# Mutating a helical minibinder against an ANR family regulator

A tryptophan on the target, lying against two helices of the binder, marked one end of the site examined here. The target was an ANR family transcriptional regulator from Pasteurellaceae, and its partner was a 79-residue minibinder. All structures and effects on binding were predicted computationally rather than measured.

Target sequence: MCKGRKMEMNYKELSGLAREVERAGDLSYAASVWHKAAGKAKKEANKQWAVRRAAFCERWCGRIEKEKNNDGAVVTTR

Starting binder: MEEILREMVRDWEVVLLSVAGVSPEVRNAAERSIRRLRRALREIEGAGLSTAEALKRLLRVILRLQDKGQERLEREIIQ

In silico complex, binder last:
């Protein structure tokens, strides 16, 4: 149990976690962590980085899932 | 299929370019990462993978490039 702090993670900790979650392959969760990091960012560059990283994760987590469904539909390619 | 892979590369390039103006060092790292990513894309396109498999592998390449270039970028951005 942490003492003295109500905020459990700062930008550095949240961005580090988001990268670990990305490496684990969970882009949906990584996007949520990047959004939290953006809310903690004090510098504008950090906020923009986190916002754009979250958007990347959101765009591609759904696209990868969609392609798995297409693979199950037996698609002929040349 | 190749169009989807190229979209992922382009989307990542947009992320890198959005912070390239922070410093010349960040810009150089972003450009190097873009070149390496494009090379990996050609290798993945030639590997005969399903679309889902190719996307997963390309994503893994992007994440590995994060370790090399992004540690520098994060130090510039976080500070």
């Amino acid at each position: 149990m942490c003492k003295g702090r109500k905020m459990e993670m700062n930008y550095k900790e949240l961005s580090g976690l988001a990268r670990e979650v990305e490496r684990a392959g969970d882009l949906s969760y990584a996007a949520s962590v990047w959004h939290k990091a953006a809310g903690k960012a004090k510098k504008e560059a950090n906020k923009q980085w986190a916002v754009r990283r979250a958007a990347f994760c959101e765009r591609w987590c759904g696209r990868i899932e969609k392609e798995k469904n297409n693979d199950g539909a037996v698609v002929t390619t040349r | 299929m190749e169009e989807i892979l190229r979209e992922m590369v382009r989307d990542w390039e947009v992320v890198l370019l959005s912070v390239a103006g922070v410093s010349p060092e960040v810009r150089n790292a972003a450009e190097r990462s873009i070149r390496r990513l494009r090379r990996a894309l050609r290798e993945i396109e030639g590997a005969g993978l399903s679309t889902a498999e190719a996307l997963k592998r390309l994503l893994r390449v992007i994440l590995r490039l994060q370790d090399k270039g992004q540690e520098r970028l994060e130090r510039e951005i976080i500070q």

That tryptophan, W49, belonged to an aromatic stretch with target F56 and W60, flanked by charged residues and covered by the binder's first and third helices. Each trial mutated the parent sequence, meaning the best binder up to that point.

## Trial 1: V22R

Binder V22, in the first helix, grazed target A45. Computed binding was essentially unaltered by V22R. Arginine rested more fully on A45 without evident benefit, and valine stayed.

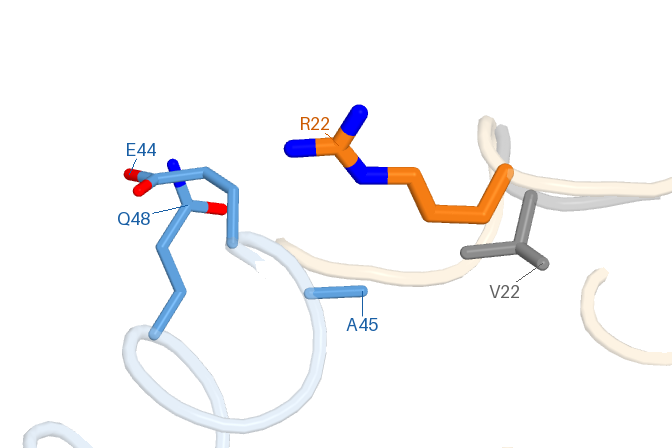
V22R near target E44, A45 and Q48, with the old side chain gray, the new one orange and target residues blue. Dashes in these pictures mark polar contacts in a single prediction; a bond that most other predictions lack is treated as absent in the text.

## Trial 2: Q66M

Binder Q66, in the third helix, scarcely reached target E22 and R53. Q66M tended to improve predicted binding and entered the parent sequence. Methionine packed against target R53 and F56, while binder I62 also gained contact with F56. A nonpolar side chain probably suited the aromatic ring and the arginine's hydrocarbon stem better than an amide did.

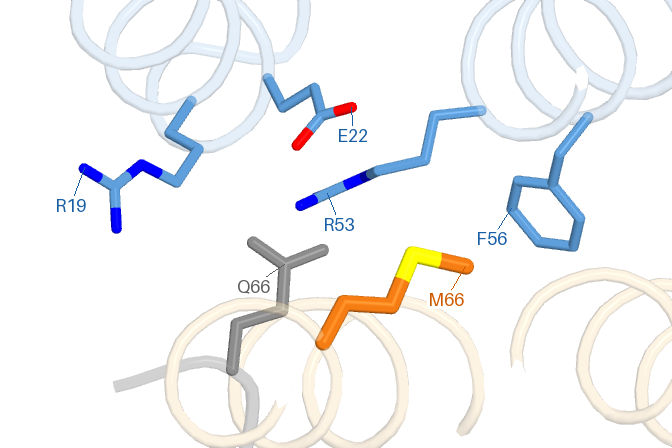
Q66M among target R19, E22, R53 and F56.

## Trial 3: G69V

Binder G69, in the third helix, brushed target W49. In mutant G69V, modelled binding was preserved. Valine lay against W49, but the added contact brought no clear advantage and was not kept.

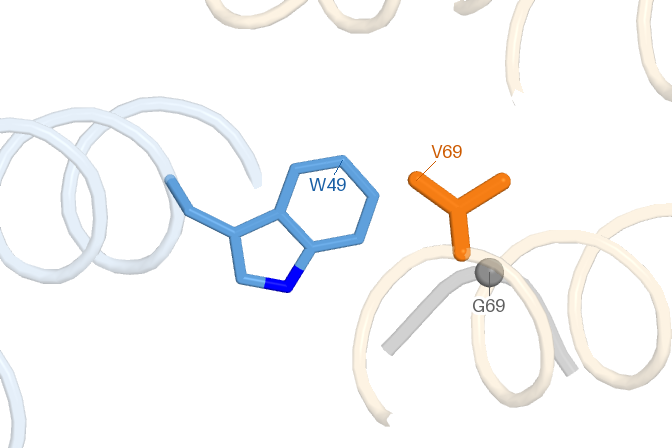
G69V beside target W49.

## Trial 4: E7G, S18E and L63P

In the binder's first helix, E7 touched target W60 and formed a salt bridge with target R63, while S18 met target R52. Binder L63, in the third helix, leaned on target E22. Together, E7G, S18E and L63P seemed to hurt predicted binding severely and were discarded.

E18 gained a salt bridge to R52, but the bridge to R63 vanished, and binder I62 and M66 left target F56. Proline may have distorted the third helix, although its effect was not isolated.

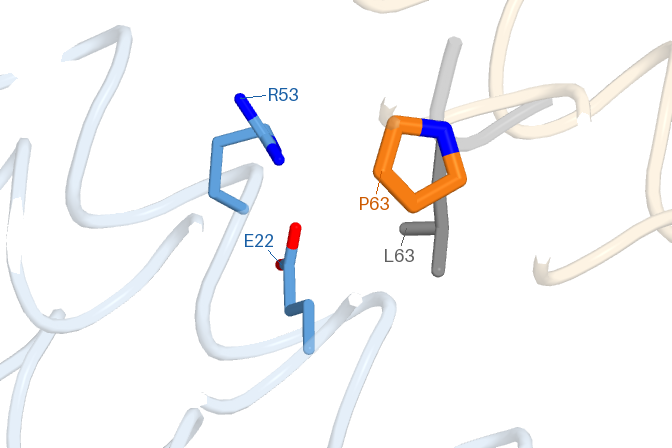
L63P near target E22 and R53.

## Trial 5: A52S

Binder A52, early in the third helix, touched target E67 and K68, and its backbone hydrogen-bonded to target D71. The calculation for A52S gave much the same binding, so alanine remained. Serine added a hydrogen bond to D71, perhaps merely replacing one with water.

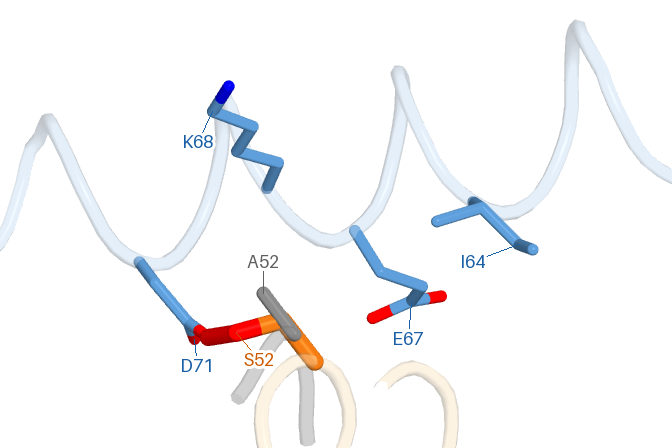
A52S with target I64, E67, K68 and D71.

## Trial 6: L63M

Binder L63 rested against target E22. L63M tended to worsen modelled binding and was dropped. Methionine also rested against E22, so the contacts did not explain the loss.

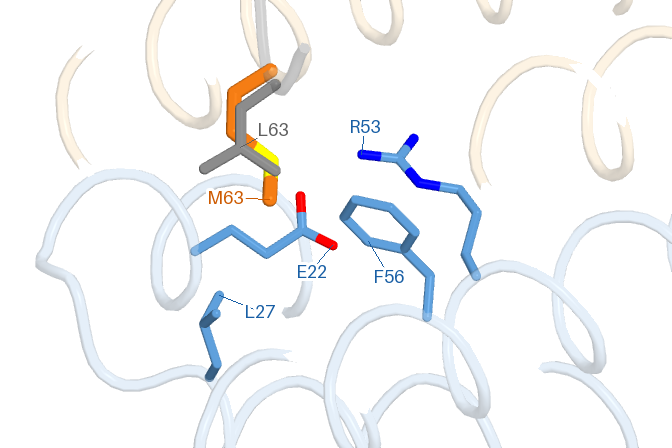
L63M among target E22, L27, R53 and F56.

## Trial 7: D67N

Binder D67, in the third helix, touched target R19 and formed salt bridges with target R23 and R53, despite the nearby negative charge of target E22. In mutant D67N, predicted binding was diminished, so aspartate stayed. Asparagine kept the R19 contact but lost the bridges, suggesting that attraction to the arginines had outweighed repulsion from E22.

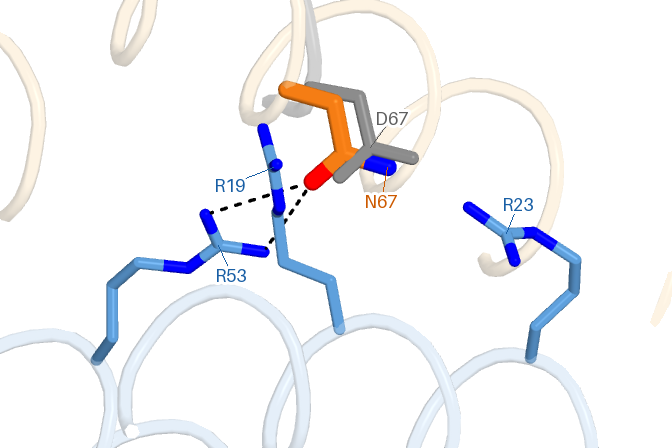
D67N with target R19, R23 and R53.

## Trial 8: W12A

Binder W12, in the first helix, only skimmed target F56 in the parent sequence. The W12A change seemed to help predicted binding greatly and was carried forward.

Alanine also skimmed F56. Elsewhere, binder L16 left target W49, and binder I77 shifted from target A45 to K43. These contacts did not explain so large a gain; possibly the bulky indole had hindered the seating of the helices.

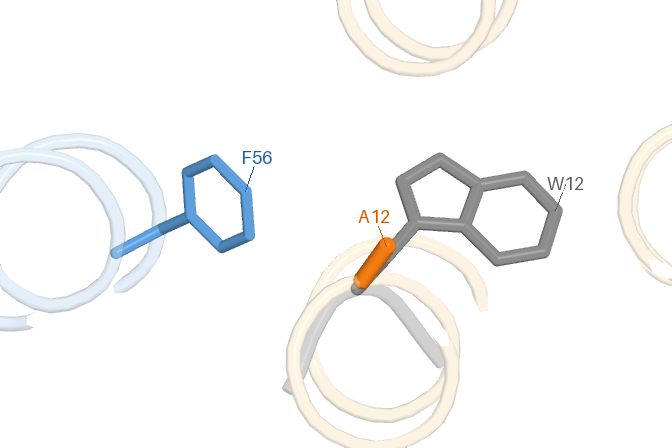
W12A beside target F56.

## Trial 9: I78G

Binder I78, in the terminal loop, had no persistent partner on the target. Computed binding for I78G was about the same, and the mutation was set aside. Glycine made a backbone hydrogen bond to target N46, perhaps offset by its greater flexibility.

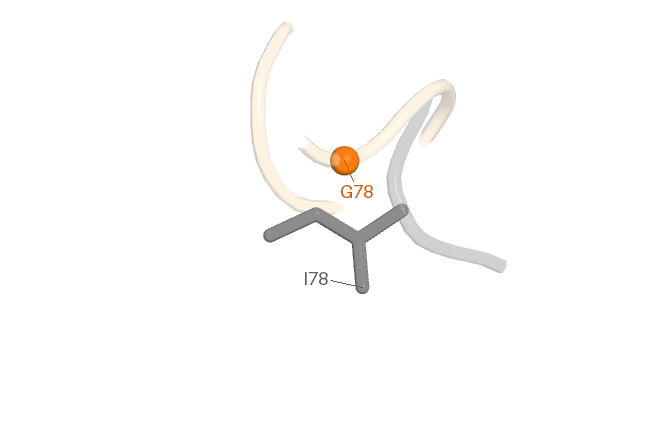
I78G, with no target residue near enough to draw.

## Trial 10: V19T, L63V and M66K

Binder V19, in the first helix, touched target W49; binder L63 met target E22; and binder M66 lay across target W49, R53 and F56. Combining V19T, L63V and M66K tended to worsen predicted binding, and none was retained.

T19 touched target A45 and W49, and V63 moved to target R23. K66 formed a salt bridge with E22, but lost the aromatic contacts and placed a positive charge beside R53. That exchange may have been costly, though the other mutations could have contributed.

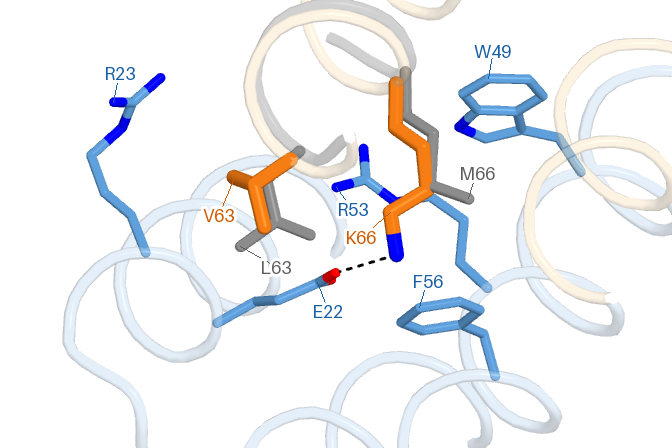
M66K and L63V with target E22, R23, W49, R53 and F56.

## Trial 11: Q70L

Binder Q70, in the third helix, hydrogen-bonded to target S15, W49 and R53 and lay against target R19 and W49. Mutant Q70L showed diminished binding in the model and was rejected. Leucine kept only the packing against W49, so the missing hydrogen bonds probably accounted for the loss.

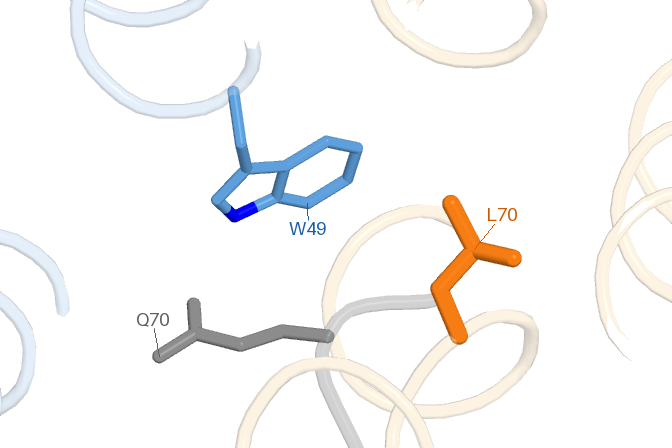
Q70L beside target W49, with the old binder overlaid on the new pose.

## Trial 12: A12L, L63Y and Q70R

Binder A12 grazed target F56, binder L63 touched target E22, and binder Q70 held its hydrogen-bond network. The combination of A12L, L63Y and Q70R seemed to hurt predicted binding badly, and the parent sequence stood.

L12 still only grazed F56. Y63 contacted target E22 and R23 and hydrogen-bonded to the E22 backbone, while R70 found no lasting partner. Binder M66 also left F56. Losing the glutamine network plausibly contributed, as with Q70L, but the effects could not be separated.

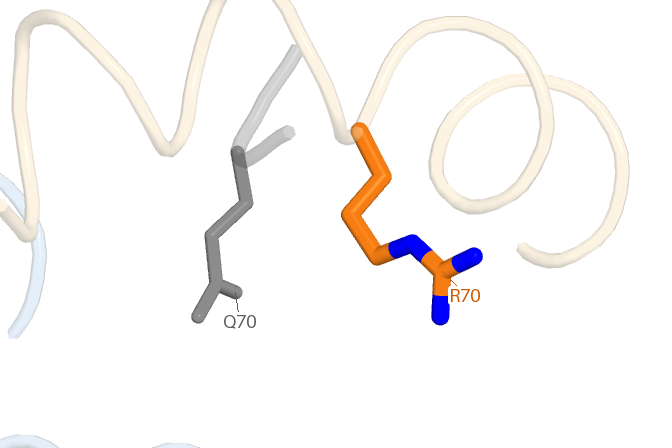
Q70R, with the old binder overlaid on the new pose and no target residue near enough to draw.

## Trial 13: G69V

Binder G69 still brushed target W49, now in a parent sequence carrying W12A. G69V again tended to leave modelled binding alone and was not adopted. Valine gained packing against W49, while binder V15 and Q70 lost contact with target R53 and R19, respectively.

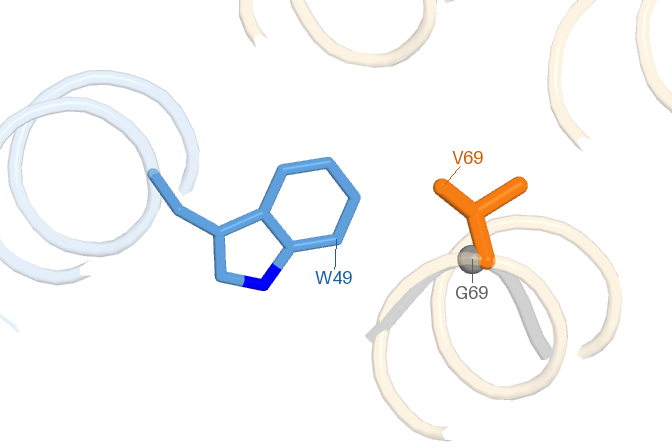
G69V next to target W49.

## Trial 14: K56E

Binder K56, in the third helix, lay against the similarly charged target K68. In mutant K56E, predicted binding was preserved, and lysine stayed. Glutamate formed a salt bridge with K68, whose value may have been limited by solvent screening.

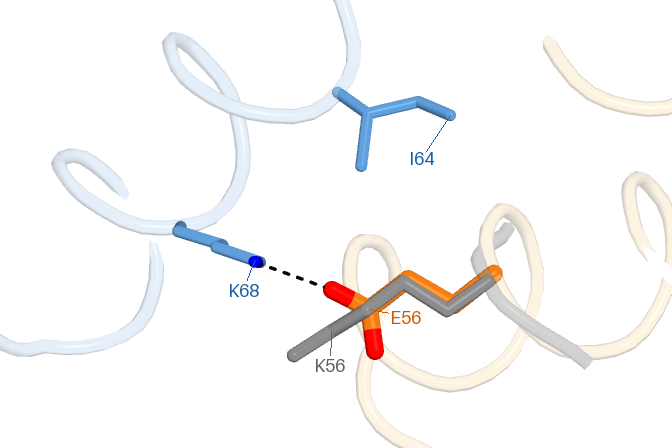
K56E near target I64 and K68.

## Trial 15: K56E, G69N and I78G

Binder K56 adjoined target K68, binder G69 grazed target W49, and binder I78 lacked a stable contact. Together, K56E, G69N and I78G seemed to help predicted binding, and all entered the parent sequence.

E56 paired with K68, while N69 scarcely touched W49. The backbones of binder G78 and Q79 hydrogen-bonded to target N46, and Q79 also bonded to the backbone of target K42. K56E and I78G had each been neutral alone, so small benefits may have accumulated, or G69N may have contributed.

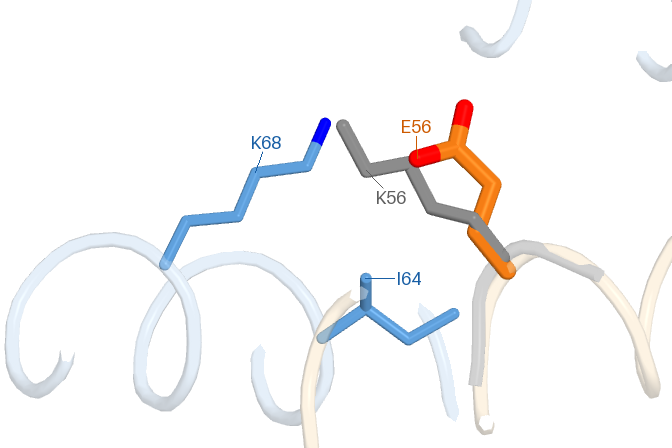
K56E with target I64 and K68.

## Trial 16: M66L

Binder M66 spanned target W49, R53 and F56. Computed binding was essentially unaltered by M66L, and methionine remained. Leucine lost F56 but kept W49 and R53, suggesting that either nonpolar side chain filled this space adequately.

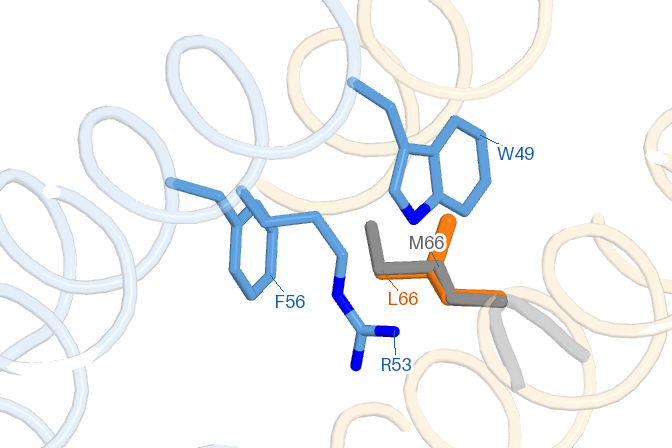
M66L among target W49, R53 and F56.

## Trial 17: V22A

Binder V22 made only glancing contact with target A45. V22A tended to leave predicted binding alone and was not kept. Alanine's contact was equally slight; together with V22R, this suggested a peripheral position.

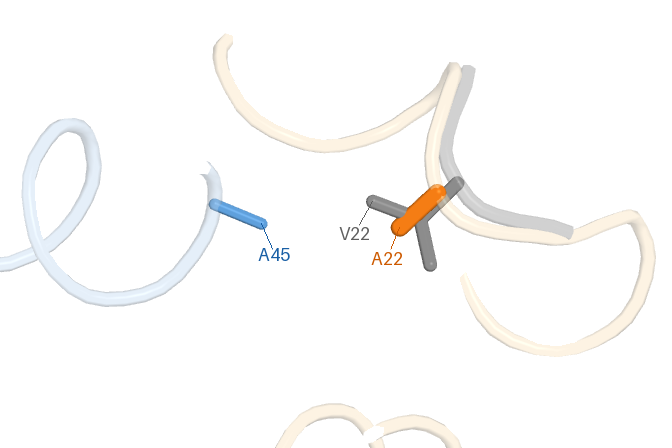
V22A beside target A45.

## The resulting design

The best design came from trial 15 and carried W12A, K56E, Q66M, G69N and I78G. Its interface was confidently modelled, and its predicted binding was far better than that of the starting binder.

Final binder: MEEILREMVRDAEVVLLSVAGVSPEVRNAAERSIRRLRRALREIEGAGLSTAEALERLLRVILRLMDKNQERLEREIGQ

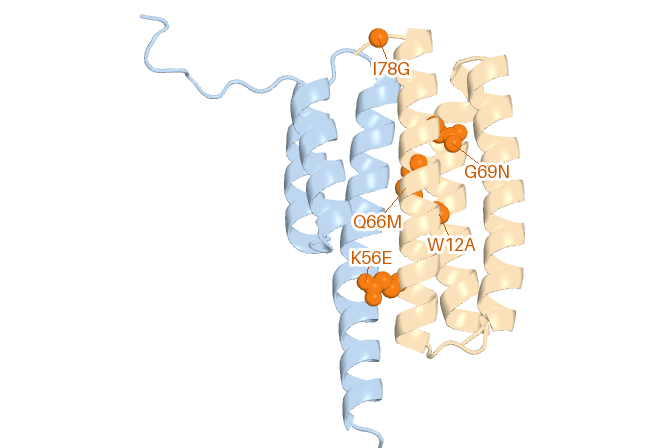
The final complex, with the target pale blue, the binder pale orange and side chains differing from the start as orange spheres.

## What this target wanted from a binder

The predictions favored nonpolar cover for the target's aromatics: binder I4 and M8 on W60; M8, L59, I62 and M66 on F56; and V15, V19 and L73 on W49. Single mutations supported alanine over tryptophan at binder position 12, leucine over methionine at 63, and methionine or leucine at 66.

Beside this core, they favored a hydrogen-bonding glutamine at binder position 70 and a negative charge at 67, facing target arginines. Binder E7, D11 and E56 paired with target R63, R59 and K68, respectively, and the tail's backbone met target N46, although none of these was shown to help alone. Binder positions 22, 52 and 69 tolerated the substitutions tried.

The predictions argued against neutralizing binder D67 or replacing Q70 with leucine. Less certainly, because these appeared only in combinations, they disfavored proline within the third helix, lysine at position 66 and arginine at position 70.